Q: How does a binder cover a site where hydrophobic side chains lie among charged and hydrogen-bonding ones? The site belongs to a Fervidolysin-like N-terminal prodomain domain-containing protein from Haladaptatus, and the binder is a nanobody, numbered sequentially along its chain.

Target: MANHGKGDSGRDTVEVNVGYDGTDGKNAAMDAAVEVVREFESLDVVTIRISREDWAELDDHPEIRYVEENGKTGA

Starting binder: QLQLVESGGGLVQAGGSLRLSCTASGSYYSIGWFRQGPGKEREFVASILAASGKTYYVDSVKGRFTISRDNAKNTLYLQMNSLKSEDTAVYYCAALSFIGGSLEEHWGKGTRVTVSS

Here is the predicted structure of the unmutated complex.
């Protein structure tokens, strides 16, 4: 029985940069994130890990400027 | 270490035009313009993604402002037409670039645009 275990289920996730508009856009990006990697709040950008299913939904959000796959892990 | 130098700000009458420039000292993932008006928070204006060339604008400037770049000069432009008093602000060039294997933000010092009625 898992009491407080947080299993990494092997979910297919990808690291993306999300440009957002305002508080509504920021909340949408944060709500979609499996993990928040880094925030660039002054630029209205956040780097998150997200499932590919949620990526498509987030990219359609009116307060999201873009969702674009980060390059190789900061290389 | 990425340096961003803005120019082109000034005083202009409402309805007028102005072109801002931002010269970057190196490569970037994304680059764009932000502005901060008197008594207001800094807001996004326009950006361009380096690889795709896709551009994005805040709704209040769509149809009036055009972001572009000259890659040979590593220079970003913001053509501002049909200027309104609400466009009065310090305009900042800002970029995300890879430094040491991670994205880092970089900001210019800003260039002031004053739109008089």
């Amino acid at each position: 029985m898992a009491n407080h275990g947080k299993g990494d289920s092997g979910r297919d996730t990808v690291e993306v940069n999300v440009g957002y508009d305002g508080t509504d856009g920021k909340n949408a990006a944060m709500d979609a994130a499996v993990e928040v990697v880094r925030e660039f709040e002054s630029l209205d950008v956040v780097t998150i890990r997200i499932s590919r299913e949620d990526w498509a939904e987030l990219d359609d959000h009116p307060e999201i400027r873009y969702v674009e796959e980060n390059g190789k892990t900061g290389a | 270490q990425l340096q961003l130098v803005e120019s082109g700000g000034g005083l202009v009458q409402a309805g007028g035009s102005l072109r801002l420039s931002c010269t970057a000292s190196g490569s970037y993932y994304s680059i764009g313009w932000f502005r901060q008006g008197p008594g207001k928070e800094r807001e996004f204006v326009a950006s361009i993604l380096a690889a795709s060339g896709k551009t994005y604008y805040v709704d209040s400037v769509k149809g009036r402002f055009t972001i572009s770049r000259d890659n040979a000069k590593n220079t970003l432009y913001l053509q501002m037409n049909s200027l309104k008093s609400e466009d009065t602000a310090v305009y900042y060039c800002a970029a995300l670039s890879f430094i040491g294997g991670s994205l880092e933000e970089h900001w210019g010092k800003g260039t002031r645009v004053t739109v008089s009625s």

A: It has to bury the oily groups while leaving the polar ones a partner or access to water. Here the target presents F40, V45 and Y66 on strands and L43 on a helix, along with polar strand residues N17, R38, R65 and E68 and a loop carrying N70, G71 and K72. All structures and binding effects discussed here are computed, with no experimental test.

Q: Is binding better after the binder mutation Y56→L, or not?

A: Not better; it is predicted to be about the same. Leucine lies against target R65 and Y66 as tyrosine does, so a ring seems dispensable for this contact. The start remains the working design.

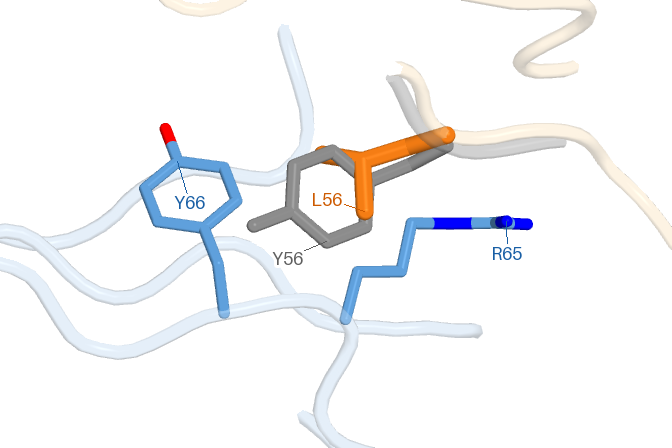
Y56→L beside target R65 and Y66, with the old side chain gray, the new one orange and target residues blue. Dashes in these pictures mark polar contacts in a single prediction; the text follows the consensus of the predictions, so the two can differ.

Q: Does S52→Y/A94→V/E105→H weaken binding?

A: Yes, greatly, in the prediction. Beforehand, E105 rests against target L43, A94 grazes it, and S52 has no steady partner. The mutant cannot be placed reliably on the target, and the blame cannot be divided among its mutations.

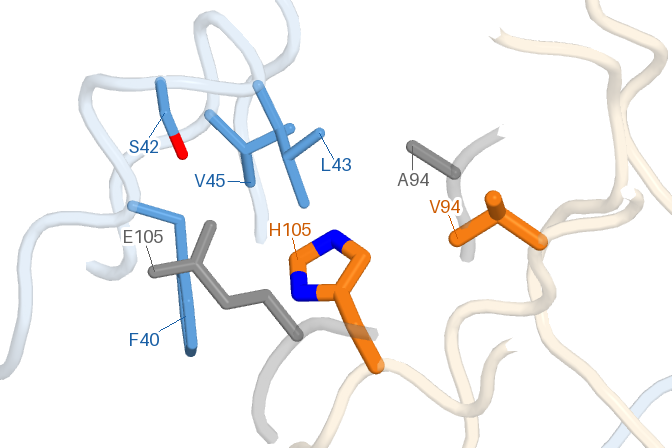
E105→H and A94→V with target F40, S42, L43 and V45.

Q: Characterise the effect of G101→E/L103→H/E104→I.

A: Unfavourable: predicted binding suffers. L103 sits against target F40 and hydrogen-bonds through its backbone to R38, while G101 and E104 make little or no contact. Losing the leucine may be the cost, but this design has no dependable bound structure to show it.

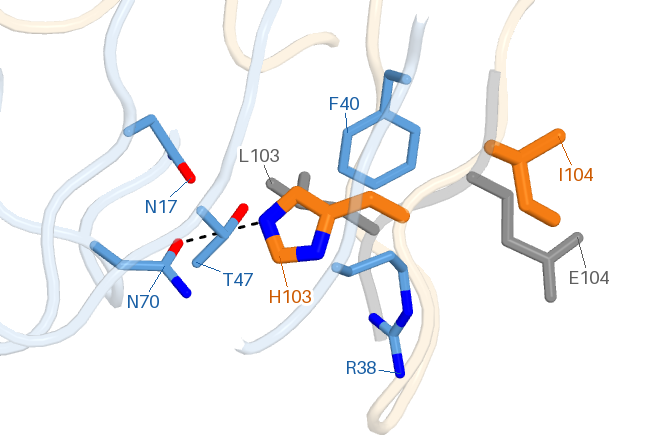
L103→H and E104→I with target R38, F40 and their neighbours.

Q: Can you tell me whether Y56→F makes a weaker binder?

A: Not weaker; it is predicted to be stronger, and becomes the working design. The ring still meets target R65 and Y66, so the contacts don't explain the gain. Since leucine only matches tyrosine, this spot may prefer an aromatic ring without a hydroxyl.

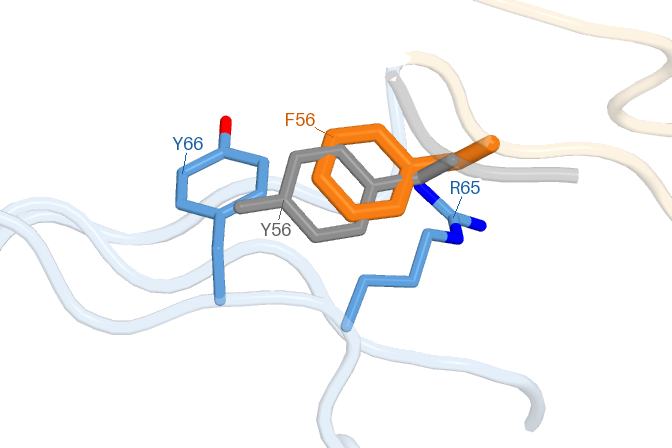
Y56→F beside target R65 and Y66.

Q: Is binding better after L96→I?

A: No, it is predicted to be far worse. L96 nestles among target F40, L43 and V45, whereas the isoleucine design finds no convincing fit. Isoleucine is just as oily but branches nearer the backbone, suggesting that this patch is sensitive to shape.

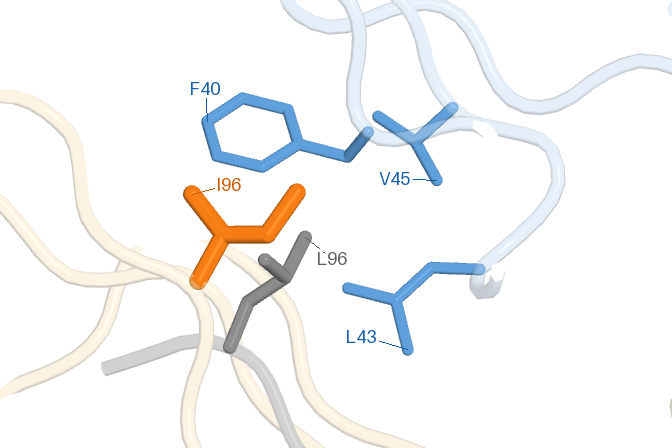
L96→I with target F40, L43 and V45.

Q: Does E105→M weaken binding?

A: Yes, modelled binding falls sharply. E105 lies against target L43, which might seem a natural partner for methionine, yet the mutant's placement is uncertain. That contact alone doesn't explain the preference for glutamate.

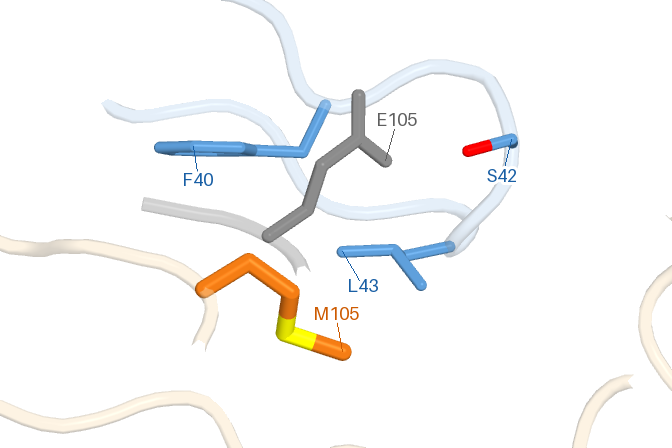
E105→M with target F40, S42 and L43.

Q: What is the effect of S52→K/S102→D/E105→V?

A: Very unfavourable, by prediction, with no reliable complex. In the working design, S52 only brushes target E68, and S102 brushes R38. Replacing E105 beside target L43 is a plausible cause, given the methionine result, though the serine mutations could contribute.

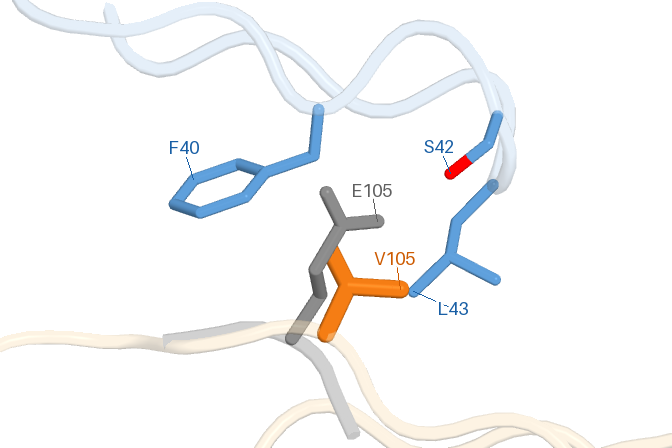
E105→V with target F40, S42 and L43.

Q: Would L103→W make this a weaker binder?

A: Yes, a weaker one is predicted. Tryptophan keeps the backbone hydrogen bond to target R38 and the contact with F40, and also reaches N70. However, binder L96 loses touch with target V45, so the larger ring may disturb neighbouring packing.

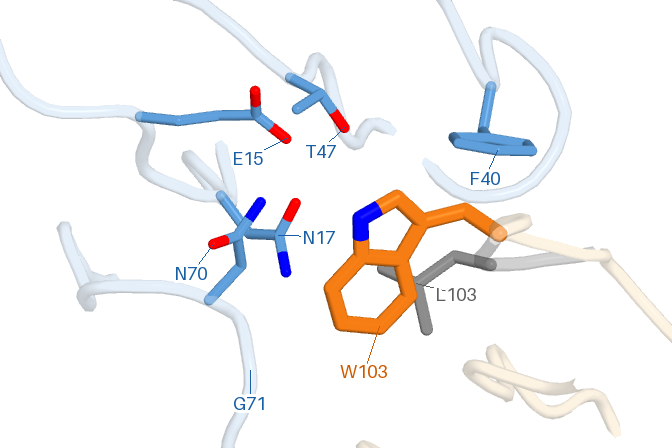
L103→W with target N17, F40, T47 and N70.

Q: Is binding better with L49→R, or not?

A: It is computed to be much worse. L49 presses against target Y66 and E68. Arginine could in principle pair with E68, but no trustworthy binding arrangement emerges; a long, charged side chain may fit poorly in leucine's space.

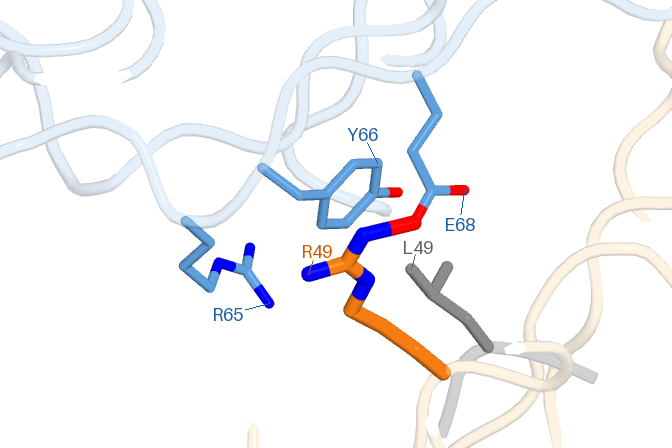
L49→R with target R65, Y66 and E68.

Q: Does Y29→D/L96→I/F98→I weaken binding?

A: Yes, severely in the prediction, leaving the bound position unresolved. Y29 normally hydrogen-bonds to target N17 and E68, while F98 skims N70 and G71. Aspartate might be repelled by E68, but L96→I is damaging enough alone to account for the result.

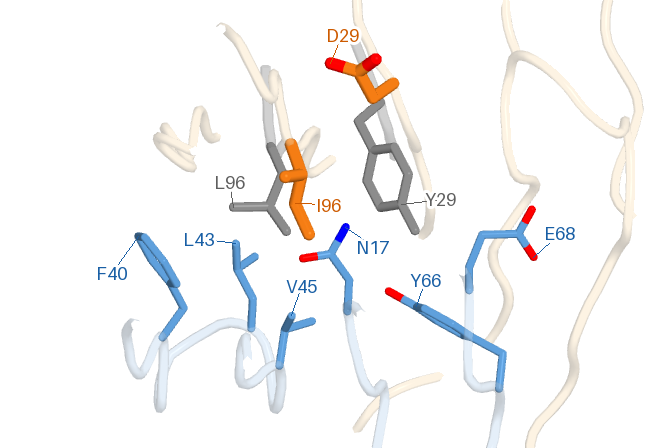
L96→I and Y29→D with target N17, F40, L43, V45 and E68.

Q: Characterise the effect of L49→Y/A95→M/E104→Q.

A: Unfavourable: expected binding suffers heavily, and the new contacts are uncertain. In the working design, L49 meets target Y66 and E68, A95 grazes L43, and E104 forms a salt bridge with R38. Added bulk or the lost charge could each be responsible.

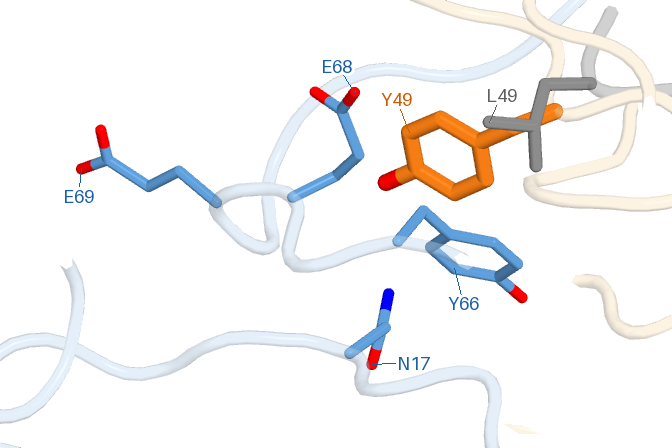
L49→Y with target N17, Y66, E68 and E69.

Q: I wonder whether L96→N makes a weaker binder.

A: Yes, far weaker as modelled, without a credible bound arrangement. Asparagine branches where leucine does, but offers a polar amide to target F40, L43 and V45. Together with isoleucine, this suggests that both shape and hydrophobicity matter.

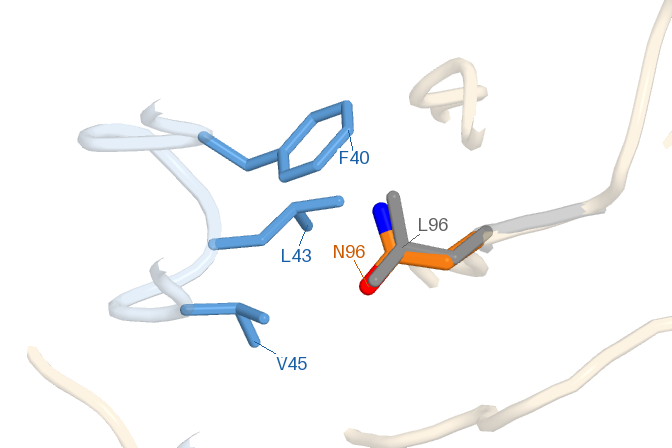
L96→N with target F40, L43 and V45.

Q: Is binding better after S102→F?

A: Not better; the prediction is essentially unchanged. Either side chain only brushes target R38, so the ring apparently finds little to cover. The working design still carries just Y56→F.

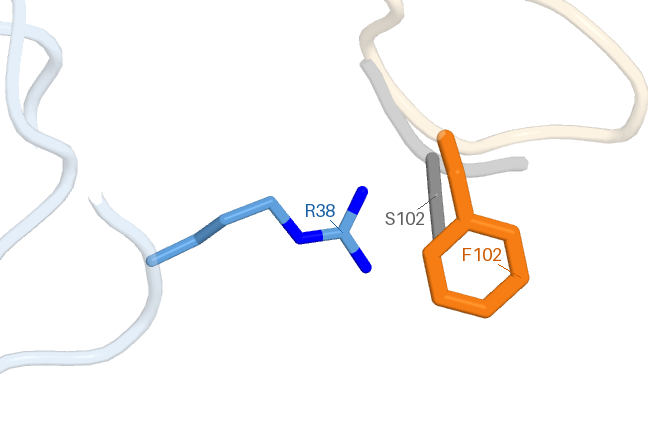
S102→F near target R38.

Q: Does S52→F/F98→Y/G101→L weaken binding?

A: No, it strengthens predicted binding, and all three mutations enter the working design. Where F98 skims the target loop, Y98 lies against N70 and hydrogen-bonds to N17 and N70. L101 reaches target K72, where glycine has no steady contact, while F52 gives up serine's faint touch on E68. The new contacts plausibly help, but this design isolates none of them.

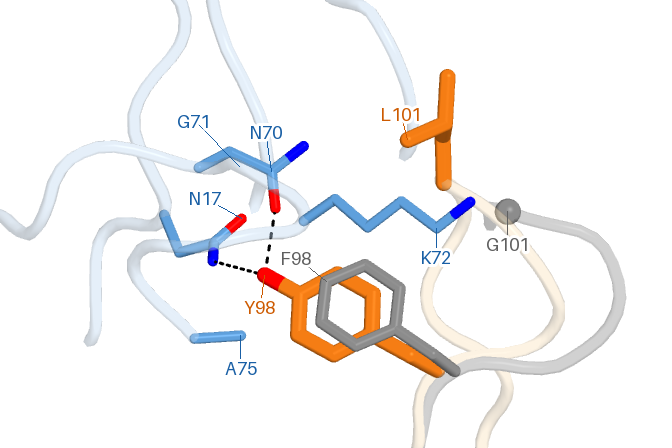
F98→Y and G101→L with target N17, N70, G71 and K72.

Q: How would you characterise Y98→S?

A: Strongly unfavourable for predicted binding. Serine loses tyrosine's contacts with target N17 and N70. Binder Y29 also loses its hold on target N17 and E68, although L96 now touches N17. The two tyrosines may support one shared polar network.

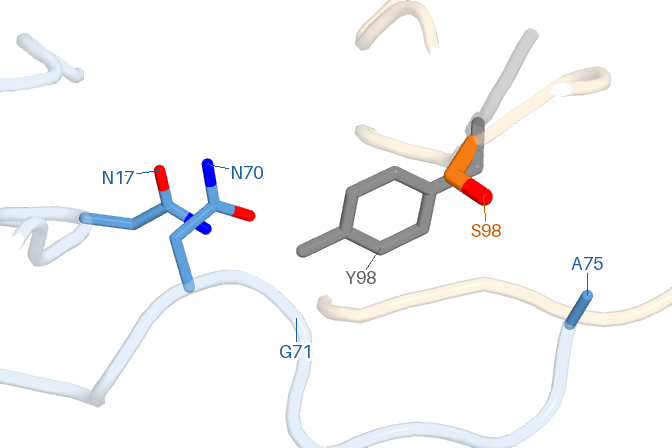
Y98→S with target N17, N70, G71 and A75.

Q: Would Y29→R give a weaker binder?

A: Yes, a much weaker one is expected. Arginine forms a salt bridge with target E68 and a hydrogen bond to the E69 backbone, but abandons N17. Binder Y98 also loses its bond to N17 and its packing against N70. The new charge pair apparently cannot repay those losses.

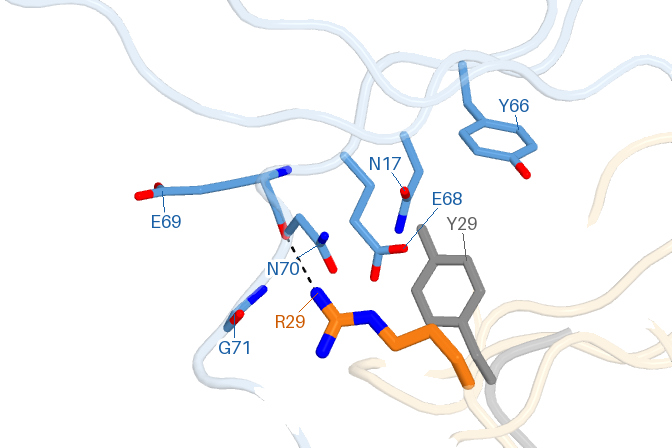
Y29→R with target N17, E68, E69 and N70.

Q: Is binding better after F52→S, or not?

A: Better, yes, in the prediction, so the working design regains its serine. F52 has no steady partner, and S52 only grazes target E68, which explains little. The earlier triple mutation therefore seems to gain through positions 98 and 101, one or both, despite F52.

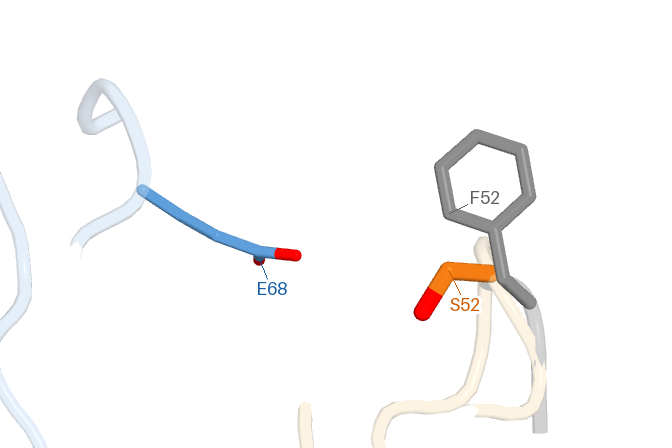
F52→S near target E68.

Q: Does L49→M/Y98→N/G100→I weaken binding?

A: Yes, by a large predicted margin. Y98 in the working design hydrogen-bonds to target N17, N70 and the G71 backbone, whereas N98 merely brushes K72. M49 keeps target Y66 but loses E68, and I100 loses glycine's slight touch on A75. Asparagine is probably too short to replace tyrosine, though its share is not isolated.

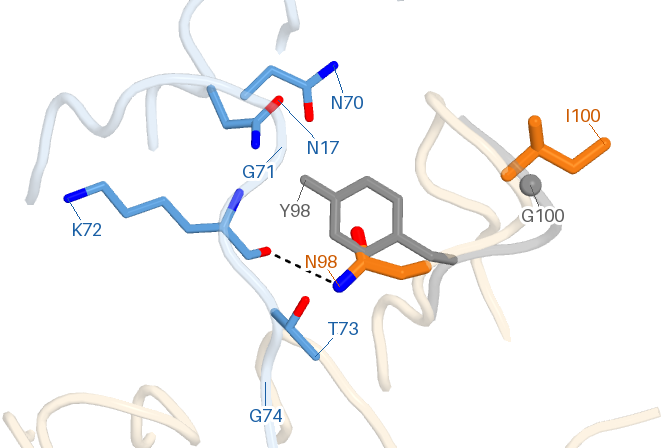
Y98→N and G100→I with target N17, N70, G71 and K72.

Q: Characterise the effect of F56→D/Y98→F/E105→A.

A: Unfavourable: computed binding suffers greatly. D56 keeps target R65 but loses Y66, F98 rests on N70 without tyrosine's hydrogen bonds, and A105 scarcely reaches F40 and L43. Binder Y29 gains contacts with target E68 and the E69 backbone, apparently too little to compensate. Any of the three mutations may contribute.

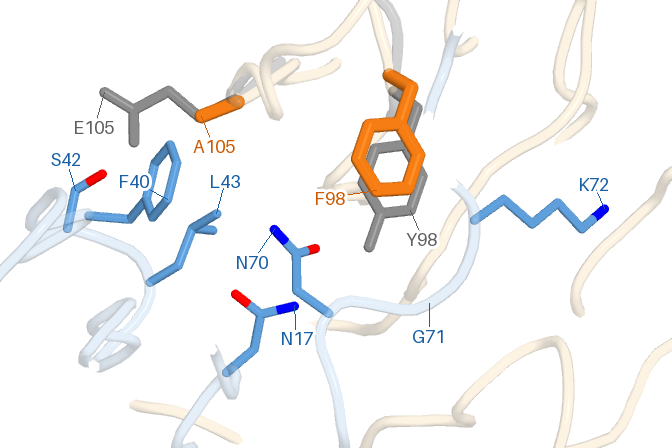
Y98→F and E105→A with target N17, F40, L43 and N70.

Q: Which design is best overall?

A: The one carrying Y56→F/F98→Y/G101→L, which has a confidently modelled interface and is predicted to bind far better than the start.

Its sequence: QLQLVESGGGLVQAGGSLRLSCTASGSYYSIGWFRQGPGKEREFVASILAASGKTFYVDSVKGRFTISRDNAKNTLYLQMNSLKSEDTAVYYCAALSYIGLSLEEHWGKGTRVTVSS

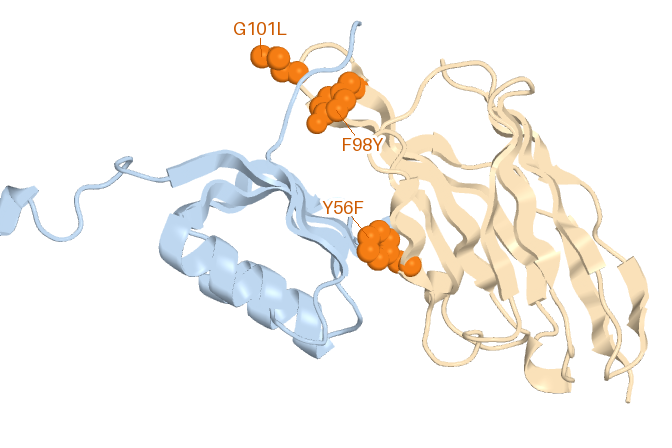
The whole final complex, with the target pale blue, the binder pale orange and side chains that differ from the start as orange spheres.

Q: What does this target want from a binder?

A: The predictions favor closely fitted hydrophobic packing beside a hydrogen-bond network. Binder L96 covers target F40, L43 and V45, with L103 on F40 and with F34 and W107, neither varied here, on L43. Glutamate is preferred at 105, for unclear reasons. Around target Y66, they favor leucine at 49 and phenylalanine at 56.

On the polar side, they favor tyrosines at binder 29 and 98, which share target N17 and extend to E68, N70 and G71. L101 adds contact with target K72, though its separate value is unknown.

They argue against isoleucine or a polar amide at 96, arginine at 29 or 49, short side chains at 98, and added aromatic bulk at 52 or 103. A new contact appears to be worth little if it costs those already in place.